Q: The target is protein TusB from Buchnera aphidicola subsp. Baizongia pistaciae: MLHILMRSPFETNMVLLMNMLESVDDILMLQNSVVLALKNNVFLNKILSYSVSMYALKQDLCARGILDNISPNVNVIGYNRFVDLTVKHKQQMSW

The starting minibinder is: QRRYWSAFLTLLRILEPEIPSREFRDFLREVRSDARRQGGYFSDRTLERYARRLRRFAALIGDD

The two are predicted to dock like this:
Amino acid sequence: MLHILMRSPFETNMVLLMNMLESVDDILMLQNSVVLALKNNVFLNKILSYSVSMYALKQDLCARGILDNISPNVNVIGYNRFVDLTVKHKQQMSW
Amino acid sequence: QRRYWSAFLTLLRILEPEIPSREFRDFLREVRSDARRQGGYFSDRTLERYARRLRRFAALIGDD
């Protein structure tokens, strides 16, 4: 399943999200959710423990001025990789 | 509720201001119309067709 995050982690049911994660799932961070990708974010290490891949849109990171502070464990991607994720997953959930 | 179109429609909404072309706006209308008719599902063939067109639009804006 592809999990699409758009809101701040503090506005999102992160506990429910983590309970739904499976190892085949991918997480795509867009808009305000990209702050989740910051180094030392309290939710980040917990989510990574589920062995899921995390992706953040470069355009949203740049717009918020945080690109230089992103965890190396998060994949910074452009629109082409965004398309690849939408094709990979037939089931998708927005948070 | 899960929707097979949700990430694709989200991508299109994000791209709309970045690609100021009539062709892209016509594509958006086509996809939104199909999504309303099909209740949020589309065939693998339709997905492949839309993804191919969208990759071309992404290339036009210099995606890394």
């Amino acid at each position: 399943m592809l999990h699409i995050l758009m809101r701040s982690p503090f506005e999102t049911n992160m506990v429910l999200l983590m309970n739904m994660l499976e190892s085949v799932d991918d997480i795509l961070m867009l808009q305000n959710s990209v702050v989740l990708a910051l180094k030392n974010n309290v939710f980040l290490n917990k989510i990574l423990s589920y062995s899921v891949s995390m992706y953040a849109l470069k355009q949203d990171l740049c717009a918020r001025g945080i690109l230089d502070n992103i965890s190396p464990n998060v994949n910074v991607i452009g629109y082409n990789r965004f398309v690849d994720l939408t094709v990979k997953h037939k089931q998708q959930m927005s948070w | 509720q899960r929707r097979y179109w949700s990430a694709f429609l989200t991508l299109l909404r994000i791209l709309e201001p970045e690609i100021p072309s009539r062709e892209f706006r016509d594509f958006l209308r086509e996809v939104r119309s199909d999504a309303r008719r099909q209740g949020g599902y589309f065939s693998d063939r339709t997905l492949e067709r839309y993804a191919r067109r969208l990759r071309r639009f992404a290339a036009l804006i210099g995606d890394d």

A: All structures and outcomes here come from computation, not from experiment.

Q: What does Y4->E/D64->N do to the binder?

A: The start has no reliable pose, so the old contacts are unknown. The pair is predicted to be advantageous and becomes the reference, the design that later swaps build on. Strand residue E4 grazes target K90 and Q92, and N64 grazes target G78, contacts too light to explain the gain.

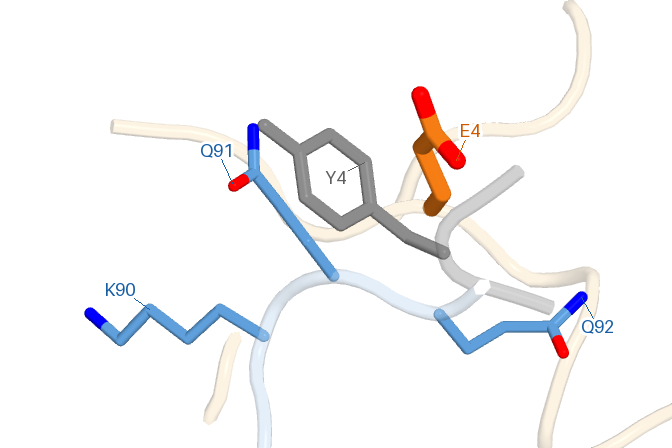
Y4->E, with the old side chain gray, the new one orange and target K90, Q91 and Q92 blue. The close-ups each come from a single predicted structure, whose polar contacts are dashed; the description keeps to bonds found in a majority of the models.

Q: What about R3->M/T10->I/D44->K?

A: R3 hydrogen-bonds to the backbone of target T86, V87 and H89, T10 touches target M6, and D44 forms a salt bridge with target K90. The variant is predicted to be advantageous and is carried forward. M3 rests on target K90, I10 meets target I4, and K44 brushes target V87. Binder F8, L11 and E48 also gain contacts. Broader packing may outweigh the lost polar bonds, though no swap is isolated.

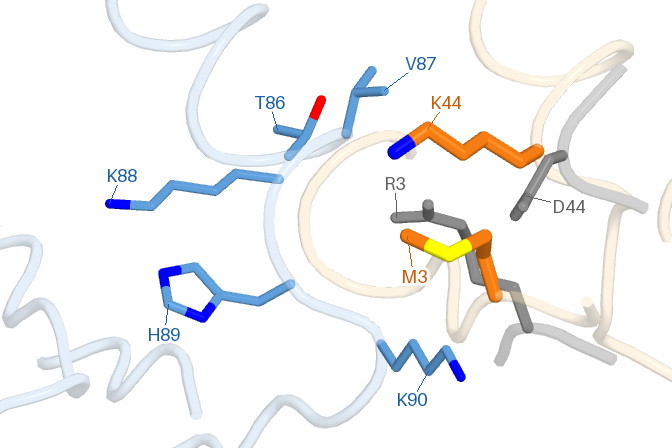
R3->M and D44->K beside target T86 through K90.

Q: And L54->W, in helix 3?

A: L54 sits against target V83. Tryptophan is predicted to be damaging. No dependable pose remains, perhaps because the ring is too large for this space.

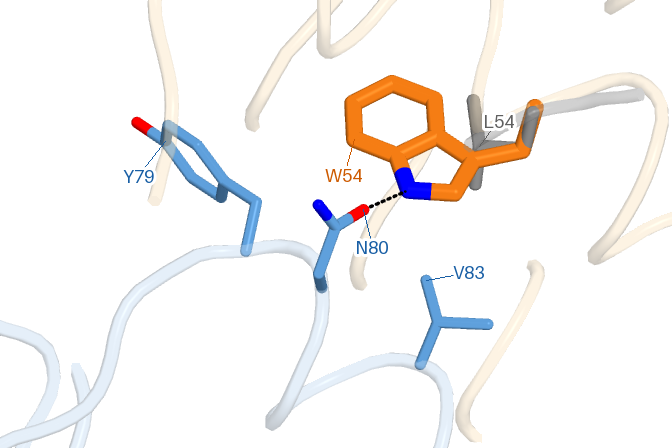
L54->W with target Y79, N80 and V83.

Q: How does E4->S fare?

A: E4 has no consistent target contact in this reference. Serine is predicted to be tolerated, with no real change, so E4 stays. S4 hydrogen-bonds through its backbone to target K90 and Q92, which presumably requires no long side chain.

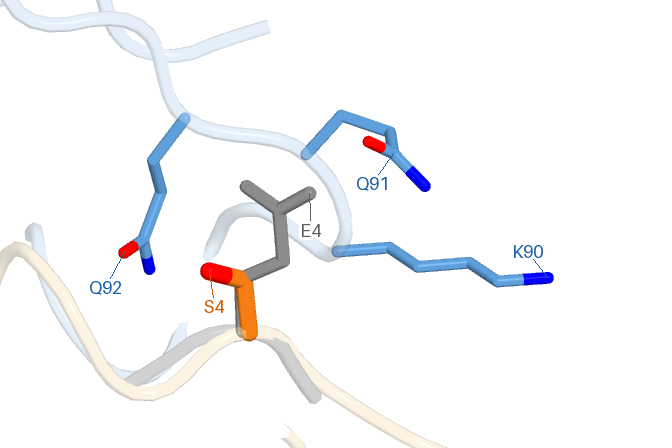
E4->S with target K90, Q91 and Q92.

Q: What happens with M3->L/L11->F/E48->W?

A: M3 touches target K90, L11 nestles among target Y79, F82 and V83, and E48 meets target V87. Together the swaps are predicted to be severely damaging. The model finds no reliable pose. The two aromatic rings may crowd the interface, but the blame cannot be divided.

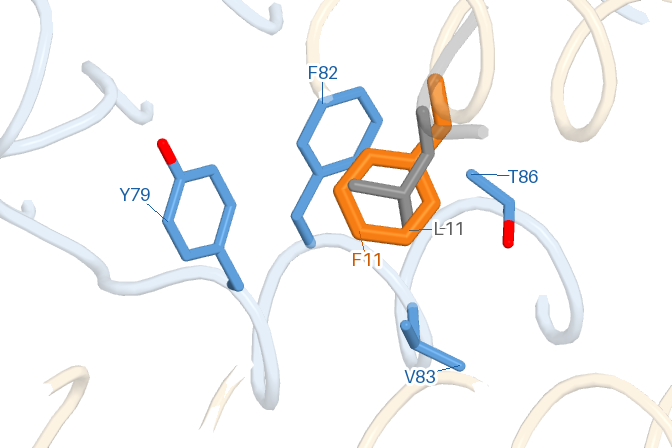
L11->F with target Y79, F82, V83 and T86.

Q: And E4->M?

A: Replacing E4, which still lacks a steady partner, is predicted to be damaging this time. M4 lies against target K90, but binder R2 comes close to that same positive charge, and binder F8, L11 and I14 each lose a contact. A nonpolar residue here may shift the strand at the expense of helix 1.

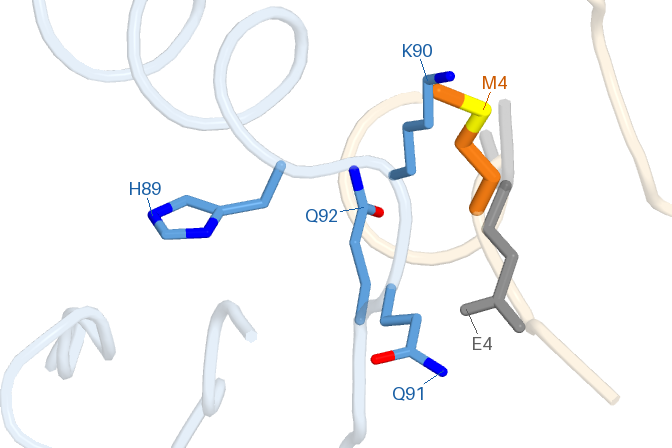
E4->M beside target H89 through Q92.

Q: What does I10->R do?

A: I10, in helix 1, leans on target I4. The swap is predicted to be damaging and leaves the pose uncertain. A long, charged side chain probably suits this hydrophobic patch poorly.

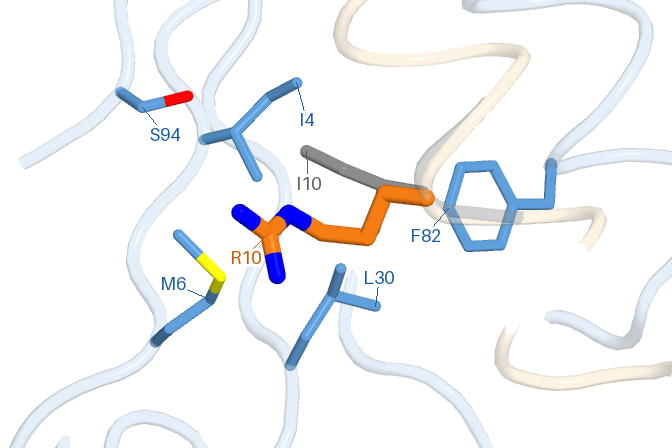
I10->R with target I4, M6, L30, F82 and S94.

Q: And R13->K, along the same helix?

A: R13 makes no lasting contact with the target. Lysine is predicted to be tolerated, leaving the reference unchanged. K13 has no steady partner either and keeps the charge, which likely explains the neutral result.

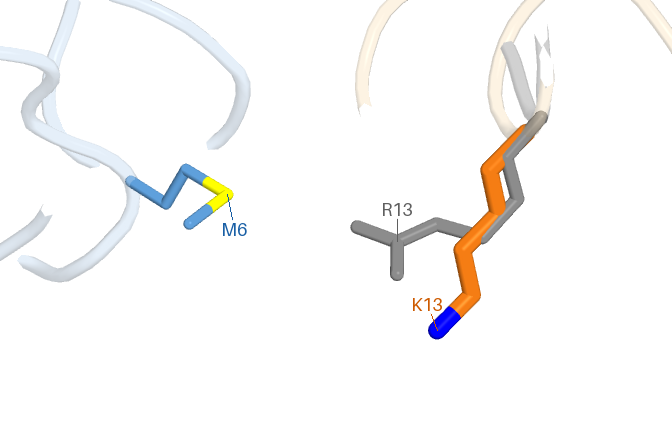
R13->K with target M6.

Q: How about A58->I?

A: A58, in helix 3, has no regular target contact. Isoleucine is predicted to be strongly advantageous, making this the new reference. I58 reaches target Y79, while binder L11 loses that contact and binder R55 gains a hydrogen bond to target N80. The larger aliphatic group probably fills space beside the aromatic ring that alanine leaves empty.

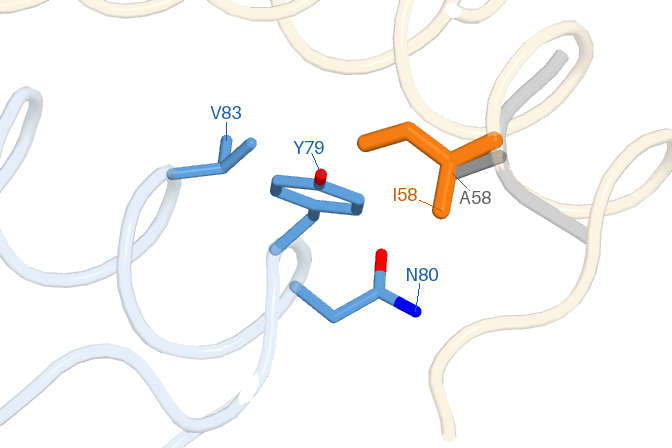
A58->I with target Y79, N80 and V83.

Q: What comes of Q1->M/M3->V/E4->D?

A: In this reference Q1 has no steady partner, M3 lies on target Q91 and Q92, and E4 skims target Q92. The combination is predicted to be damaging. M1 touches target K90 and the D4 backbone bonds to target K90 and Q92, but V3 hardly reaches the target, and binder A7 leaves target I4. Shortening position 3 may contribute, though its effect is not isolated.

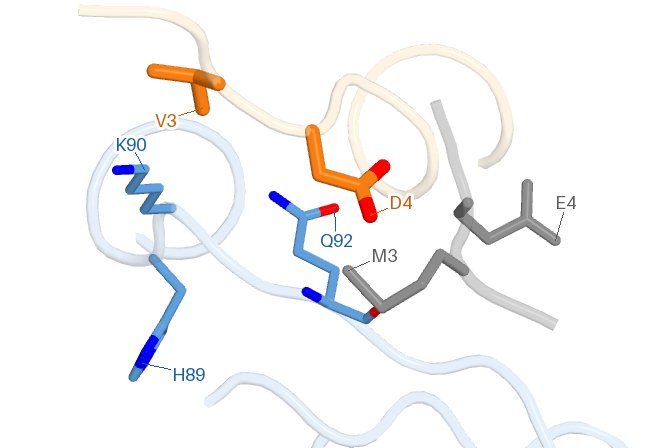
E4->D and M3->V near target H89, K90 and Q92, with the old binder overlaid on the new pose.

Q: And W5->V?

A: W5 sits in the loop after the strand, without a stable target contact. Valine is predicted to be highly advantageous and joins the reference. V5 only brushes target Q92, but binder E4 gains packing on target Q91, and binder S6 and K44 gain hydrogen bonds to target Q92 and V87, respectively. Removing the bulky ring may let other residues settle against the target.

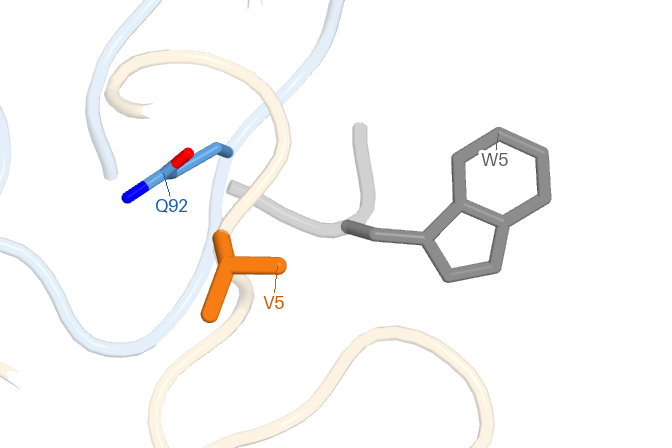
W5->V near target Q92, with the old binder overlaid on the new pose.

Q: What about M3->E?

A: M3 now lies across target V87, H89 and K90. Glutamate is predicted to be damaging. Of those partners, E3 keeps only K90, and no salt bridge appears. Methionine's nonpolar reach seems more useful here than an opposite charge.

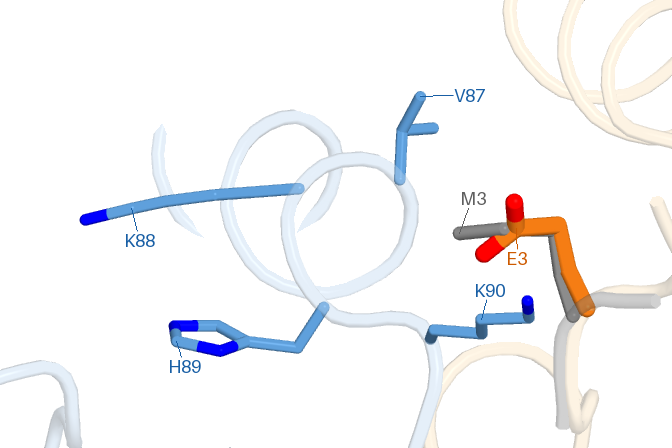
M3->E beside target V87 through K90.

Q: How does E18->M/R55->Y/D63->S compare?

A: E18 grazes target Y79. R55 hydrogen-bonds to target N80, touches target V83 and forms a salt bridge with target D84. D63 lies along target G78 to N80, hydrogen-bonding there. This variant is predicted to be damaging. M18 meets target Q59 and Y79, and Y55 hydrogen-bonds to target D84, but the salt bridge is gone and S63 has no steady contact. Losing that polar network is the likely cost.

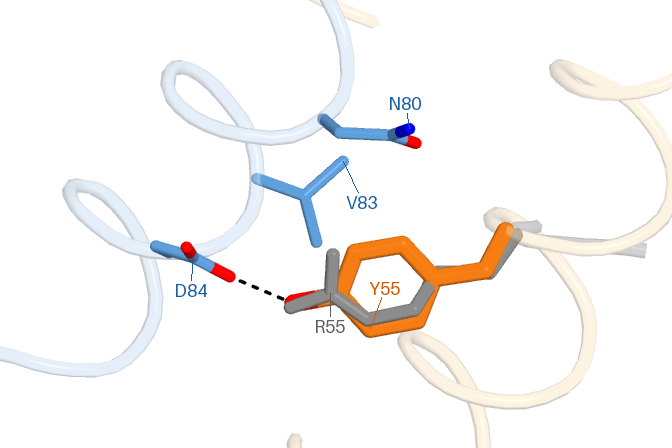
R55->Y with target N80, V83 and D84.

Q: And E18->M alone?

A: E18 again starts with only a glancing contact on target Y79. The swap is predicted to be tolerated, with no clear change, and is not kept. M18 rests on that ring, while binder S6, A7 and I10 each lose a contact, possibly offsetting the gain. This points to R55->Y, D63->S or both as the source of the previous damage.

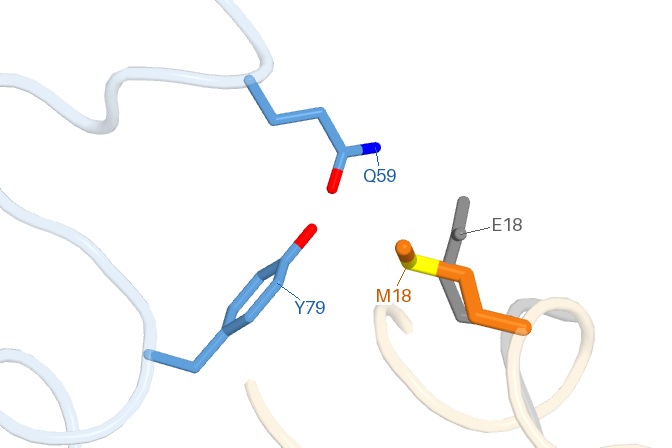
E18->M with target Q59 and Y79.

Q: Which design ranks highest overall?

A: The one carrying R3->M/Y4->E/W5->V/T10->I/D44->K/A58->I/D64->N. It has a confidently modelled interface and is predicted to be far better than the start: QRMEVSAFLILLRILEPEIPSREFRDFLREVRSDARRQGGYFSKRTLERYARRLRRFIALIGDN

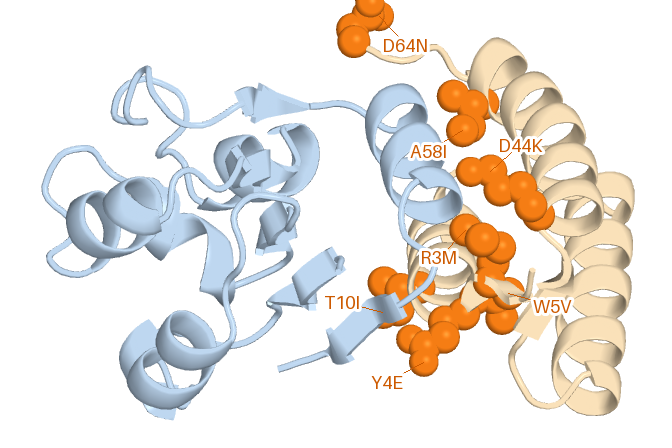
The final complex, with the target pale blue, the binder pale orange and side chains that differ from the start as orange spheres.

Q: What does this target want from a binder?

A: The predictions favor aliphatic side chains on its hydrophobic face: I10 on target I4 and M6, L11 and I14 on target F82, L54 on target V83, and I58 on target Y79. Around that core, they favor R55 pairing with target D84 and joining D63 in hydrogen bonds to target N80.

Along target V87 to Q92, they favor methionine at binder position 3, a polar glutamate or serine at 4, and compact valine over tryptophan at 5. Binder I58 and V5 have the clearest support from single swaps.

In the binder, they disfavor arginine at 10, glutamate at 3, methionine at 4, tryptophan at 54, and giving up R55 and D63 together. Aromatic rings at 11 and 48 are also suspect, though that evidence comes only from a combined variant.